The site on this YceI family protein from Actinomycetota poses a problem of mixed chemistry. Nonpolar side chains lie among histidines, amides and charged groups, spread over strands, loops and helices. A binder has to cover the oily surfaces without leaving the polar groups buried and unpaired.

The target sequence is: MSTIPAGTYAIDTAHSDVAFTIRHAGIAKVRGRFTEFDGTLNVADALADSGVQVTIAASSVDTGNDQRDAHLKSSDFFSVESNPTWSFVSKAASGSDSEFTLDGELTINGVTKPIALDVEFNGAATDAFGAERVGFSATGELTRADFGITWNAPLEAGGFLLGDKVKLLLEVSAVKQA

The starting design, a helical minibinder of 72 residues, is: DPMDEALARGMRAHLARVAAEQRRILAAIDATSSRARRAELRALLQRRWDEGFEVMLKFYRAIKARAEARAQ

In silico complex, binder last:
Amino acid sequence: MSTIPAGTYAIDTAHSDVAFTIRHAGIAKVRGRFTEFDGTLNVADALADSGVQVTIAASSVDTGNDQRDAHLKSSDFFSVESNPTWSFVSKAASGSDSEFTLDGELTINGVTKPIALDVEFNGAATDAFGAERVGFSATGELTRADFGITWNAPLEAGGFLLGDKVKLLLEVSAVKQA
Amino acid sequence: DPMDEALARGMRAHLARVAAEQRRILAAIDATSSRARRAELRALLQRRWDEGFEVMLKFYRAIKARAEARAQ
């Protein structure tokens, strides 16, 4: 699995997971995901010439709790009516085909910031229906205040309810296009 | 306003109780070596946090609704 087969791939939303975690009160870890997203991977012969573009529907956030999801979509957090689409556009890829860093620009809440993703290529396969697939796992980290998402609640003992850092946990399956 | 102060104190006290319970469950996770039991405790941890967060949101909504009413 050392070489990523060249081609144009569409991200398979049904077999991909765009997830994040954040700590609450310094101790609890809450996991969420986005269930509506689209993306295209353009894999060239050289990793450095490859790229990816992704859009995410902010309203598709799912933390497994309807009341929390409604709060996240509100003007206190994502303001999804004002900023319905988030995006990532890659700028550079460096490393090996099996493990590489993907640098790009992440747009959340109308704010664009650089982010680096640590990517592992999981392999290529032909599925039961004859479609050619590639798989990737990626991680990254962002500070939510950098994107203007600053809501918090003070704790009686000091400190705040929500941590500053958000960890990204990405599992991508993509299907080769004709 | 005494009602706004009471709601804010209630919200903070509630979150303190939730955090204390979370610490107790985390300590129980640390004390067990069973993978199955640790998984059960982590599910409990998440469920109790979600329940506590929902109560916090009721306080927050009440505070926000009162602030919005005054802005009318």
């Amino acid at each position: 699995m050392s070489t990523i087969p060249a081609g144009t791939y569409a991200i398979d939303t049904a077999h991909s997971d765009v997830a994040f975690t954040i700590r609450h009160a310094g101790i609890a870890k809450v996991r969420g995901r986005f269930t509506e997203f689209d993306g295209t991977l353009n894999v060239a012969d050289a990793l450095a010439d490859s790229g990816v573009q992704v859009t995410i529907a902010a309203s598709s956030v799912d933390t497994g709790n309807d009341q929390r999801d409604a709060h996240l979509k509100s003007s206190d957090f994502f303001s999804v009516e004002s900023n319905p689409t988030w995006s990532f556009v890659s700028k550079a890829a460096s490393g090996s085909d099996s493990e590489f860093t993907l640098d790009g620009e992440l747009t959340i809440n109308g704010v664009t910031k650089p982010i680096a993703l640590d990517v592992e290529f999981n392999g290529a396969a032909t599925d039961a229906f004859g479609a050619e697939r590639v798989g990737f796992s990626a991680t990254g980290e962002l500070t939510r205040a950098d994107f203007g998402i600053t809501w918090n609640a003070p704790l009686e003992a000091g400190g705040f309810l929500l941590g500053d850092k958000v960890k990204l946990l990405l599992e991508v399956s993509a299907v080769k296009q004709a | 306003d005494p009602m706004d102060e009471a709601l804010a104190r209630g919200m903070r006290a509630h979150l303190a109780r939730v955090a204390a319970e979370q610490r107790r469950i985390l300590a129980a996770i640390d004390a067990t070596s069973s993978r199955a039991r640790r998984a059960e405790l982590r599910a409990l941890l998440q469920r109790r946090w979600d329940e506590g967060f929902e109560v916090m949101l009721k306080f927050y909504r009440a505070i926000k609704a009162r602030a919005e009413a005054r802005a009318q």

All structures and changes in binding described here come from computation, not from measurement. Each variant makes substitutions in the current lead, the best binder so far, beginning with the starting design.

## Variant 1: position 50

The substitution is aspartate 50 to leucine, in the binder's second helix. The starting design cannot be placed reliably on the target, so Asp50 has no assignable partners. The change is predicted to be deleterious and is dropped. The variant's placement is also uncertain, leaving no contacts to explain the result.

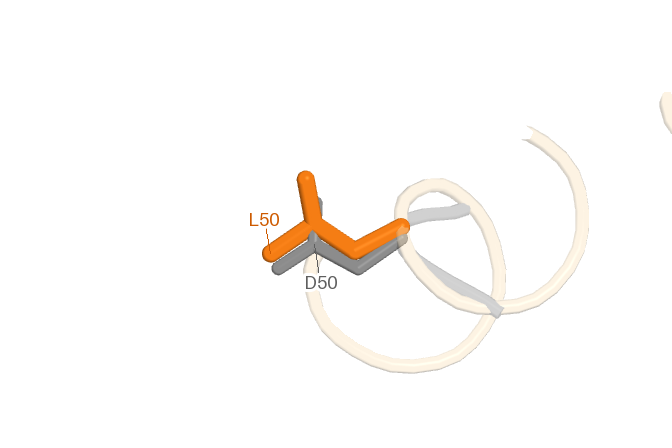
Aspartate 50 to leucine, with the old binder laid onto the new pose, the old side chain gray and the new one orange; target residues, blue in other close-ups, are too distant to be drawn. Here and below, any dashes link polar atoms that lie close in one sampled model; a bond that most other predictions lack is treated as absent in the text.

## Variant 2: position 49

Next comes tryptophan 49 to aspartate, again with no known partners for the old residue. Computed binding goes down, and the starting design remains the current lead. No dependable pose emerges, so it is only a guess that the large aromatic surface is missed.

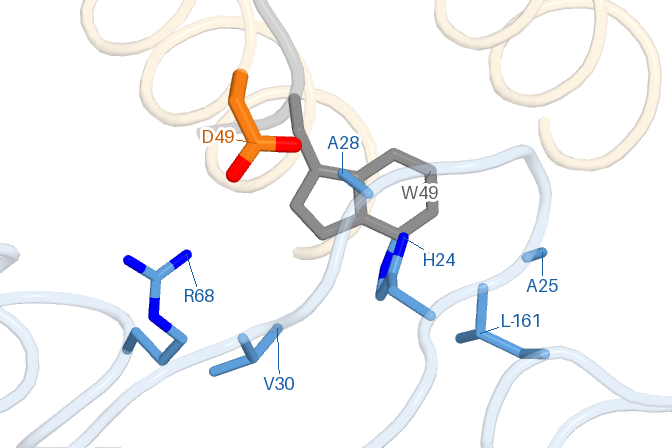
Tryptophan 49 to aspartate, with target residues including His24, Ala28 and Leu161.

## Variant 3: position 53

Changing phenylalanine 53 to tyrosine adds a hydroxyl to a ring whose contacts are undefined. The modelled interface improves, and this variant becomes the current lead. The binder now has a well-defined pose, with Tyr53 lying against the target's Arg68 and hydrogen bonding to its His71. The hydroxyl probably helps fix the orientation by supplying a polar partner while preserving the ring.

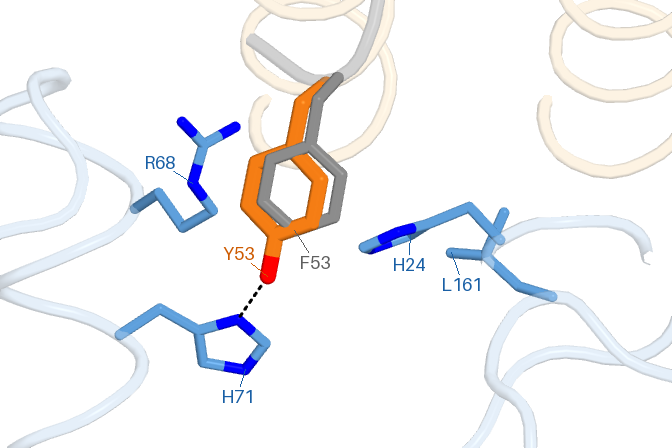
Phenylalanine 53 to tyrosine, with target His24, Arg68, His71 and Leu161.

## Variant 4: positions 57 and 61

This variant combines leucine 57 to glutamate with arginine 61 to tyrosine. Leu57 rests against target Gln67 and His71, while Arg61 only grazes Gln67. Computed binding falls sharply, and the pair is discarded. The pose is no longer reliable. A charge may be poorly tolerated where leucine covers the target's helix, though either substitution could be responsible.

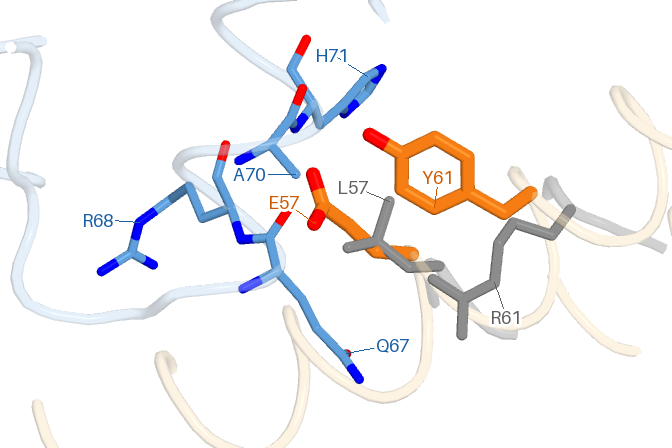
Leucine 57 to glutamate and arginine 61 to tyrosine, with target Gln67, Arg68, Ala70 and His71.

## Variant 5: positions 15 and 57

Leucine 15 to aspartate, in the first helix, accompanies leucine 57 to asparagine. Leu15 touches target Leu155, and Leu57 meets target Gln67 and His71. The modelled interaction gets much weaker, so both leucines stay. The binder has no settled placement, plausibly because two nonpolar contacts give way to side chains that prefer water.

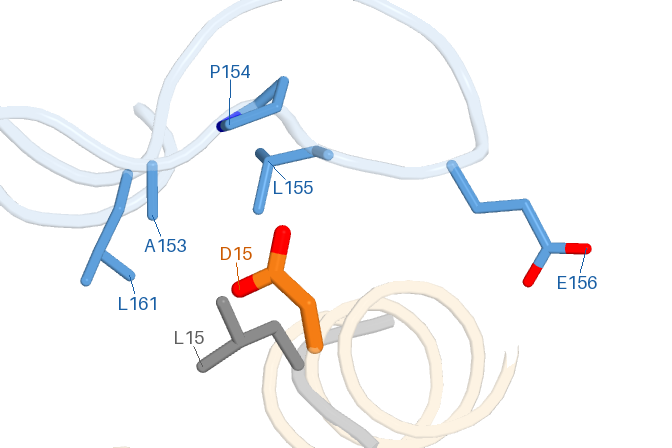
Leucine 15 to aspartate, with the variant laid onto the earlier design's pose beside target residues including Pro154, Leu155 and Glu156.

## Variant 6: positions 13 and 60

Here alanine 13 to methionine is paired with tyrosine 60 to alanine. Ala13 brushes target Glu156, whereas Tyr60 fits against target Asp76 and Trp151 and hydrogen bonds to both. The pair is predicted to be strongly deleterious and is not kept. New contacts cannot be assigned. Removing the well-connected tyrosine seems the likelier cause, but its effect is not isolated.

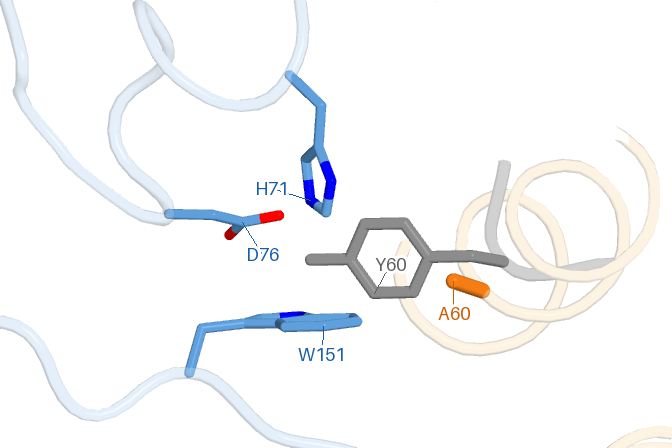
Tyrosine 60 to alanine, with target His71, Asp76 and Trp151.

## Variant 7: position 54

The substitution glutamate 54 to methionine replaces a residue that hydrogen bonds to target Asn65 and leans on target Gln67. The modelled interface deteriorates, leaving the current lead in place. Met54 still meets Gln67 but loses the hydrogen bond, and binder Arg12 loses touch with target Pro154. This suggests that nonpolar contact alone does not replace a polar link to Asn65.

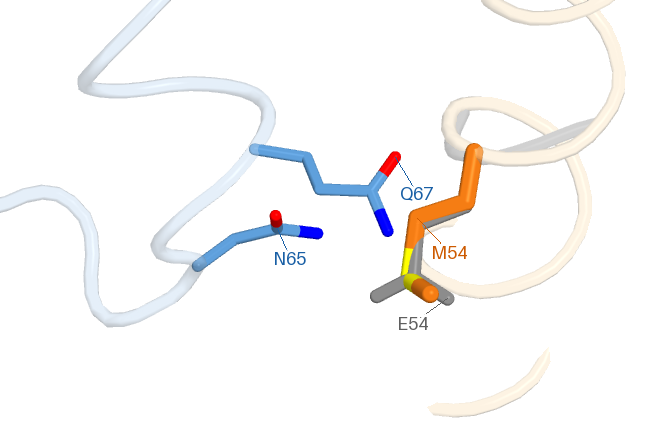
Glutamate 54 to methionine, with target Asn65 and Gln67.

## Variant 8: positions 12 and 57

Arginine 12 to histidine comes with leucine 57 to glutamine. Arg12 lies along target Pro154 and Glu156, and Leu57 covers target Gln67 and His71. Computed binding drops steeply, and neither change is retained. The pose becomes uncertain, as with the earlier polar replacements of Leu57. That pattern points to a nonpolar preference, although each case includes a second substitution.

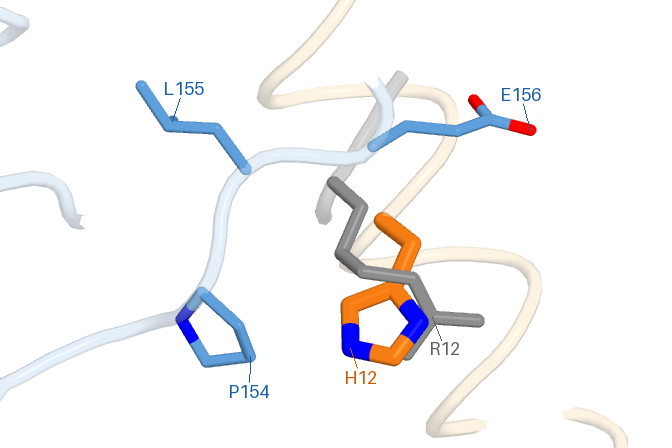
Arginine 12 to histidine, with target Pro154, Leu155 and Glu156.

## Variant 9: positions 23 and 60

The substitutions are arginine 23 to tyrosine and tyrosine 60 to glutamate. Arg23 contacts target Ile27, while Tyr60 bonds to target Asp76 and Trp151. The modelled interface deteriorates greatly, and the current lead stands. No trustworthy pose remains. Glutamate could be repelled by Asp76, but the change at position 23 may also contribute.

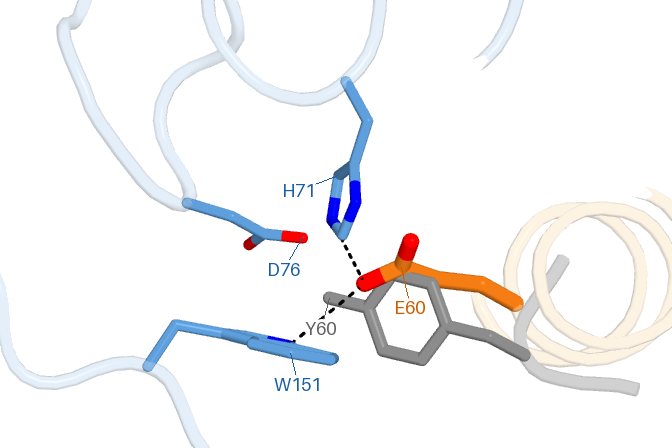
Tyrosine 60 to glutamate, with target His71, Asp76 and Trp151.

## Variant 10: positions 22 and 54

Glutamine 22 to arginine is joined by glutamate 54 to glutamine. Gln22 sits against target Ile27, and Glu54 engages target Asn65 and Gln67. The combination is predicted to be highly deleterious and is set aside. Without a dependable pose, contacts offer no explanation. Glutamine can in principle hydrogen bond, so that ability at position 54 is no guarantee.

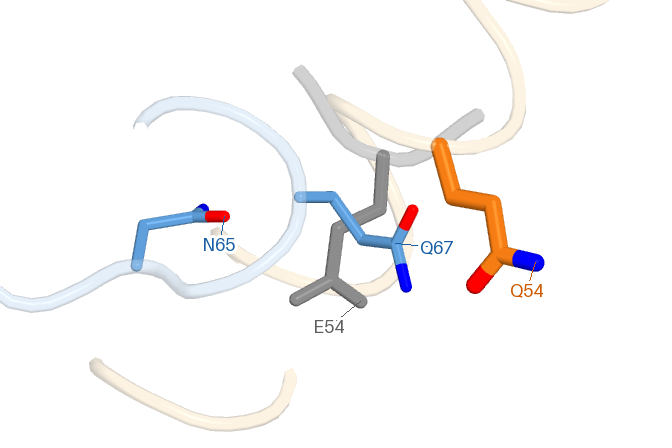
Glutamate 54 to glutamine, with target Asn65 and Gln67.

## Variant 11: positions 13 and 50

This variant carries alanine 13 to arginine and aspartate 50 to glutamine. Ala13 just reaches target Glu156, while Asp50 touches target Asn65 and forms a salt bridge with target Arg68. The modelled interaction becomes far weaker, and both changes are dropped. The binder's position is unresolved. Glutamine cannot preserve the salt bridge, which is a plausible cost, though Arg13 may share the blame.

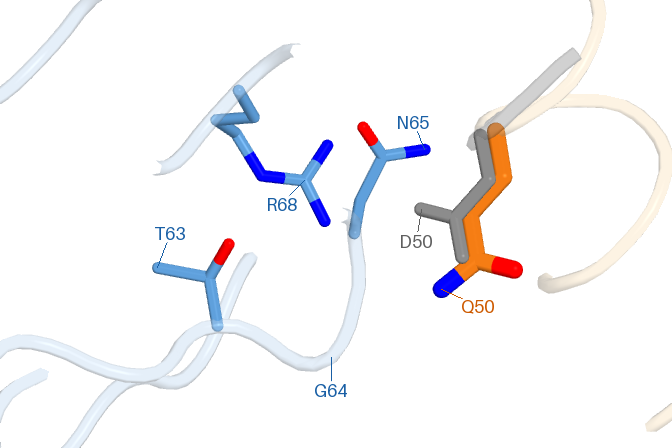
Aspartate 50 to glutamine, with target Thr63, Gly64, Asn65 and Arg68.

## Variant 12: positions 19 and 60

Alanine 19 to methionine is tested with tyrosine 60 to glutamine. Ala19 makes a glancing contact with target Ile27, and Tyr60 engages target Asp76 and Trp151. Computed binding goes down, so the current lead is unchanged. Met19 reaches target Ala25 and Ile27, while Gln60 hydrogen bonds to target His71 and Asp76 and still touches Trp151. Losing the aromatic ring and the hydrogen bond to Trp151 may outweigh any gain at position 19.

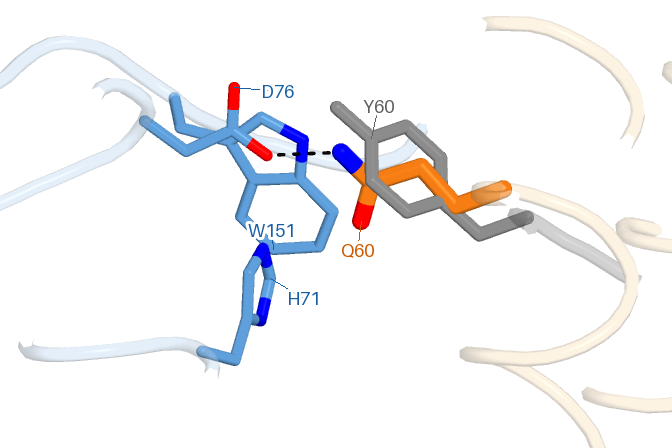
Tyrosine 60 to glutamine, with target His71, Asp76 and Trp151.

## Variant 13: positions 13 and 19

The first helix receives alanine 13 to leucine and alanine 19 to isoleucine. The alanines only skim target Glu156 and Ile27, respectively. The modelled interface improves greatly, and both substitutions enter the current lead.

Leu13 now rests against Glu156, and Ile19 nestles among target Ala25, Ile27 and Leu155. Binder Arg12 also gains a salt bridge to Glu156. The larger aliphatic side chains probably fill space that alanine leaves open, although their separate contributions are unknown.

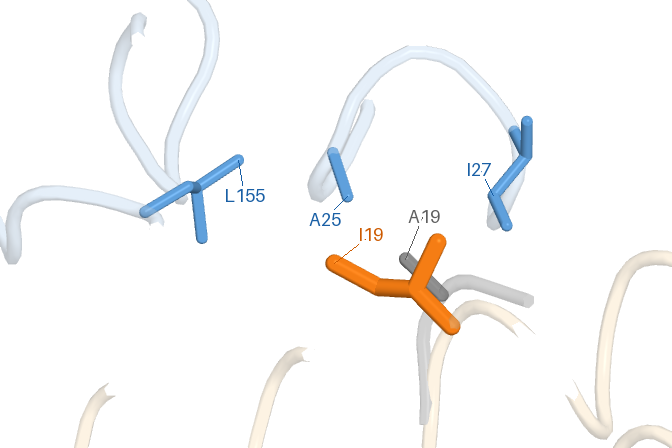
Alanine 19 to isoleucine, with target Ala25, Ile27 and Leu155.

## Variant 14: positions 16 and 19

Alanine 16 to arginine accompanies isoleucine 19 to phenylalanine. Ala16 lightly touches target Glu156, and Ile19 contacts target Ala25, Ile27 and Leu155. Computed binding goes down by a wide margin, and the pair is rejected. Arg16 lies against Glu156 without forming a salt bridge. Phe19 keeps Ala25 and Ile27 but trades Leu155 for target His24 and Leu161, while binder Gln22 loses Ile27. The ring may be too bulky, or the arginine may disturb the fit.

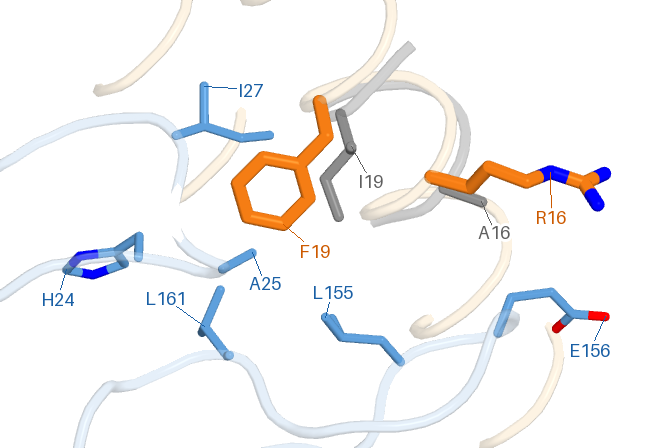
Isoleucine 19 to phenylalanine and alanine 16 to arginine, with target residues including His24, Ile27, Leu155 and Glu156.

## Variant 15: position 54

The only substitution is glutamate 54 to tyrosine, at the residue that bonds to target Asn65 and touches target Gln67. It is predicted to be strongly deleterious and is not carried forward. Tyr54 retains only the Gln67 contact. As with methionine, the lost hydrogen bond is a likely cost, and a large ring may suit this polar spot poorly.

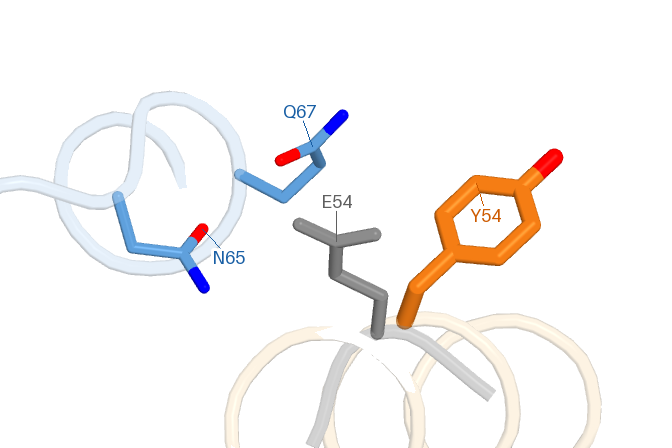
Glutamate 54 to tyrosine, with target Asn65 and Gln67.

## Variant 16: positions 49 and 54

Tryptophan 49 to tyrosine is combined with glutamate 54 to phenylalanine. Trp49 sits among target His24, Ala28 and Leu161, and Glu54 meets target Asn65 and Gln67. The modelled interaction weakens severely, so the current lead holds.

Tyr49 hydrogen bonds to His24 and keeps Ala28, but exchanges Leu161 for target Val30. Phe54 touches Asn65 and Gln67 without a hydrogen bond. Binder Leu26 gains contact with target Ile27, while binder Arg12 and Leu13 lose target Pro154 and Glu156, respectively. The result fits the poor showing of an aromatic residue at 54, so Tyr49 cannot be judged separately.

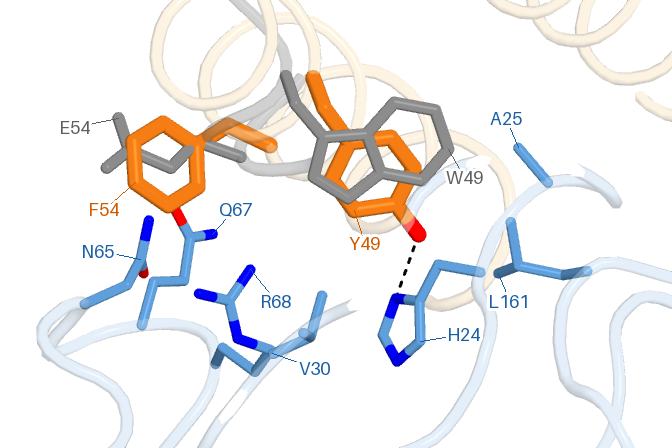
Tryptophan 49 to tyrosine and glutamate 54 to phenylalanine, with target residues including His24, Val30, Asn65 and Gln67.

## Variant 17: positions 45 and 54

Leucine 45 to lysine is paired with glutamate 54 to asparagine. Leu45 has no consistent target partner, while Glu54 bonds to target Asn65 and leans on target Gln67. Computed binding goes up, making this variant the current lead.

Lys45 hydrogen bonds to the backbone of target Ile27, and Asn54 preserves both of glutamate's interactions. Binder Trp49 gains a hydrogen bond to target His24, although binder Ile19 loses Ile27. The benefit may come from adding polar links while keeping the one to Asn65, but neither substitution can be credited alone.

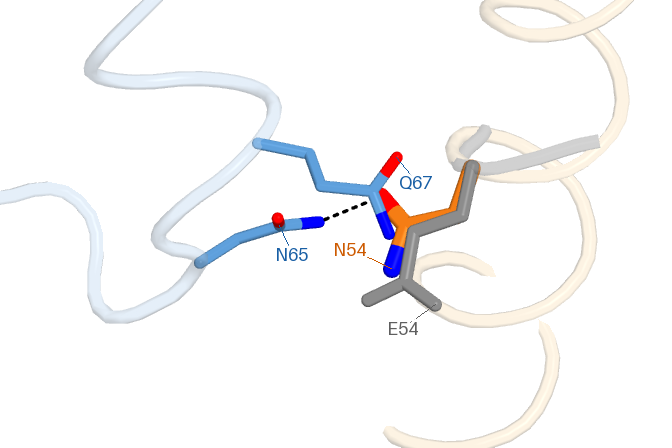
Glutamate 54 to asparagine, with target Asn65 and Gln67.

## The best design

Variant 17 ranks highest, with a confidently modelled interface and computed binding far above that of the starting design. It carries alanine 13 to leucine, alanine 19 to isoleucine, leucine 45 to lysine, phenylalanine 53 to tyrosine and glutamate 54 to asparagine.

Its sequence is: DPMDEALARGMRLHLARVIAEQRRILAAIDATSSRARRAELRALKQRRWDEGYNVMLKFYRAIKARAEARAQ

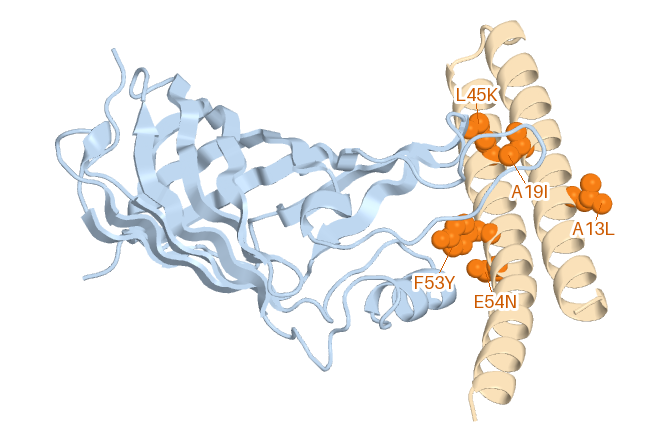
The whole final complex, with the target pale blue, the binder pale orange and side chains that differ from the start as orange spheres.

## What the target wants

On the binder's first helix, the predictions favor medium-sized aliphatic side chains: Leu15 and Ile19 against target Leu155, and Leu13 beside target Glu156, which pairs with binder Arg12. Binder Gln22 and Arg23 cover target Ile27.

On the second helix, they favor aromatic residues that also hydrogen bond: Trp49 at target His24, and Tyr60 at target Asp76 and Trp151. Tyr53 is the only substitution predicted to be beneficial in isolation, although in the final model it lies against target His24 and Arg68 without its earlier bond to His71. Around these rings, the models favor an acid at 50 for target Arg68, leucine at 57 over target Gln67 and His71, and a compact hydrogen-bonding residue at 54 for target Asn65. Binder Lys45, Arg61 and Lys64 add polar links to the target's Ile27 backbone, Gln67 and Asp76, respectively.

Single substitutions argue against aspartate at 49, leucine at 50, and methionine or tyrosine at 54. With less certainty, because the evidence comes from pairs, the predictions also favor avoiding polar residues at 15 and 57, phenylalanine at 19, and the loss of tyrosine at 60.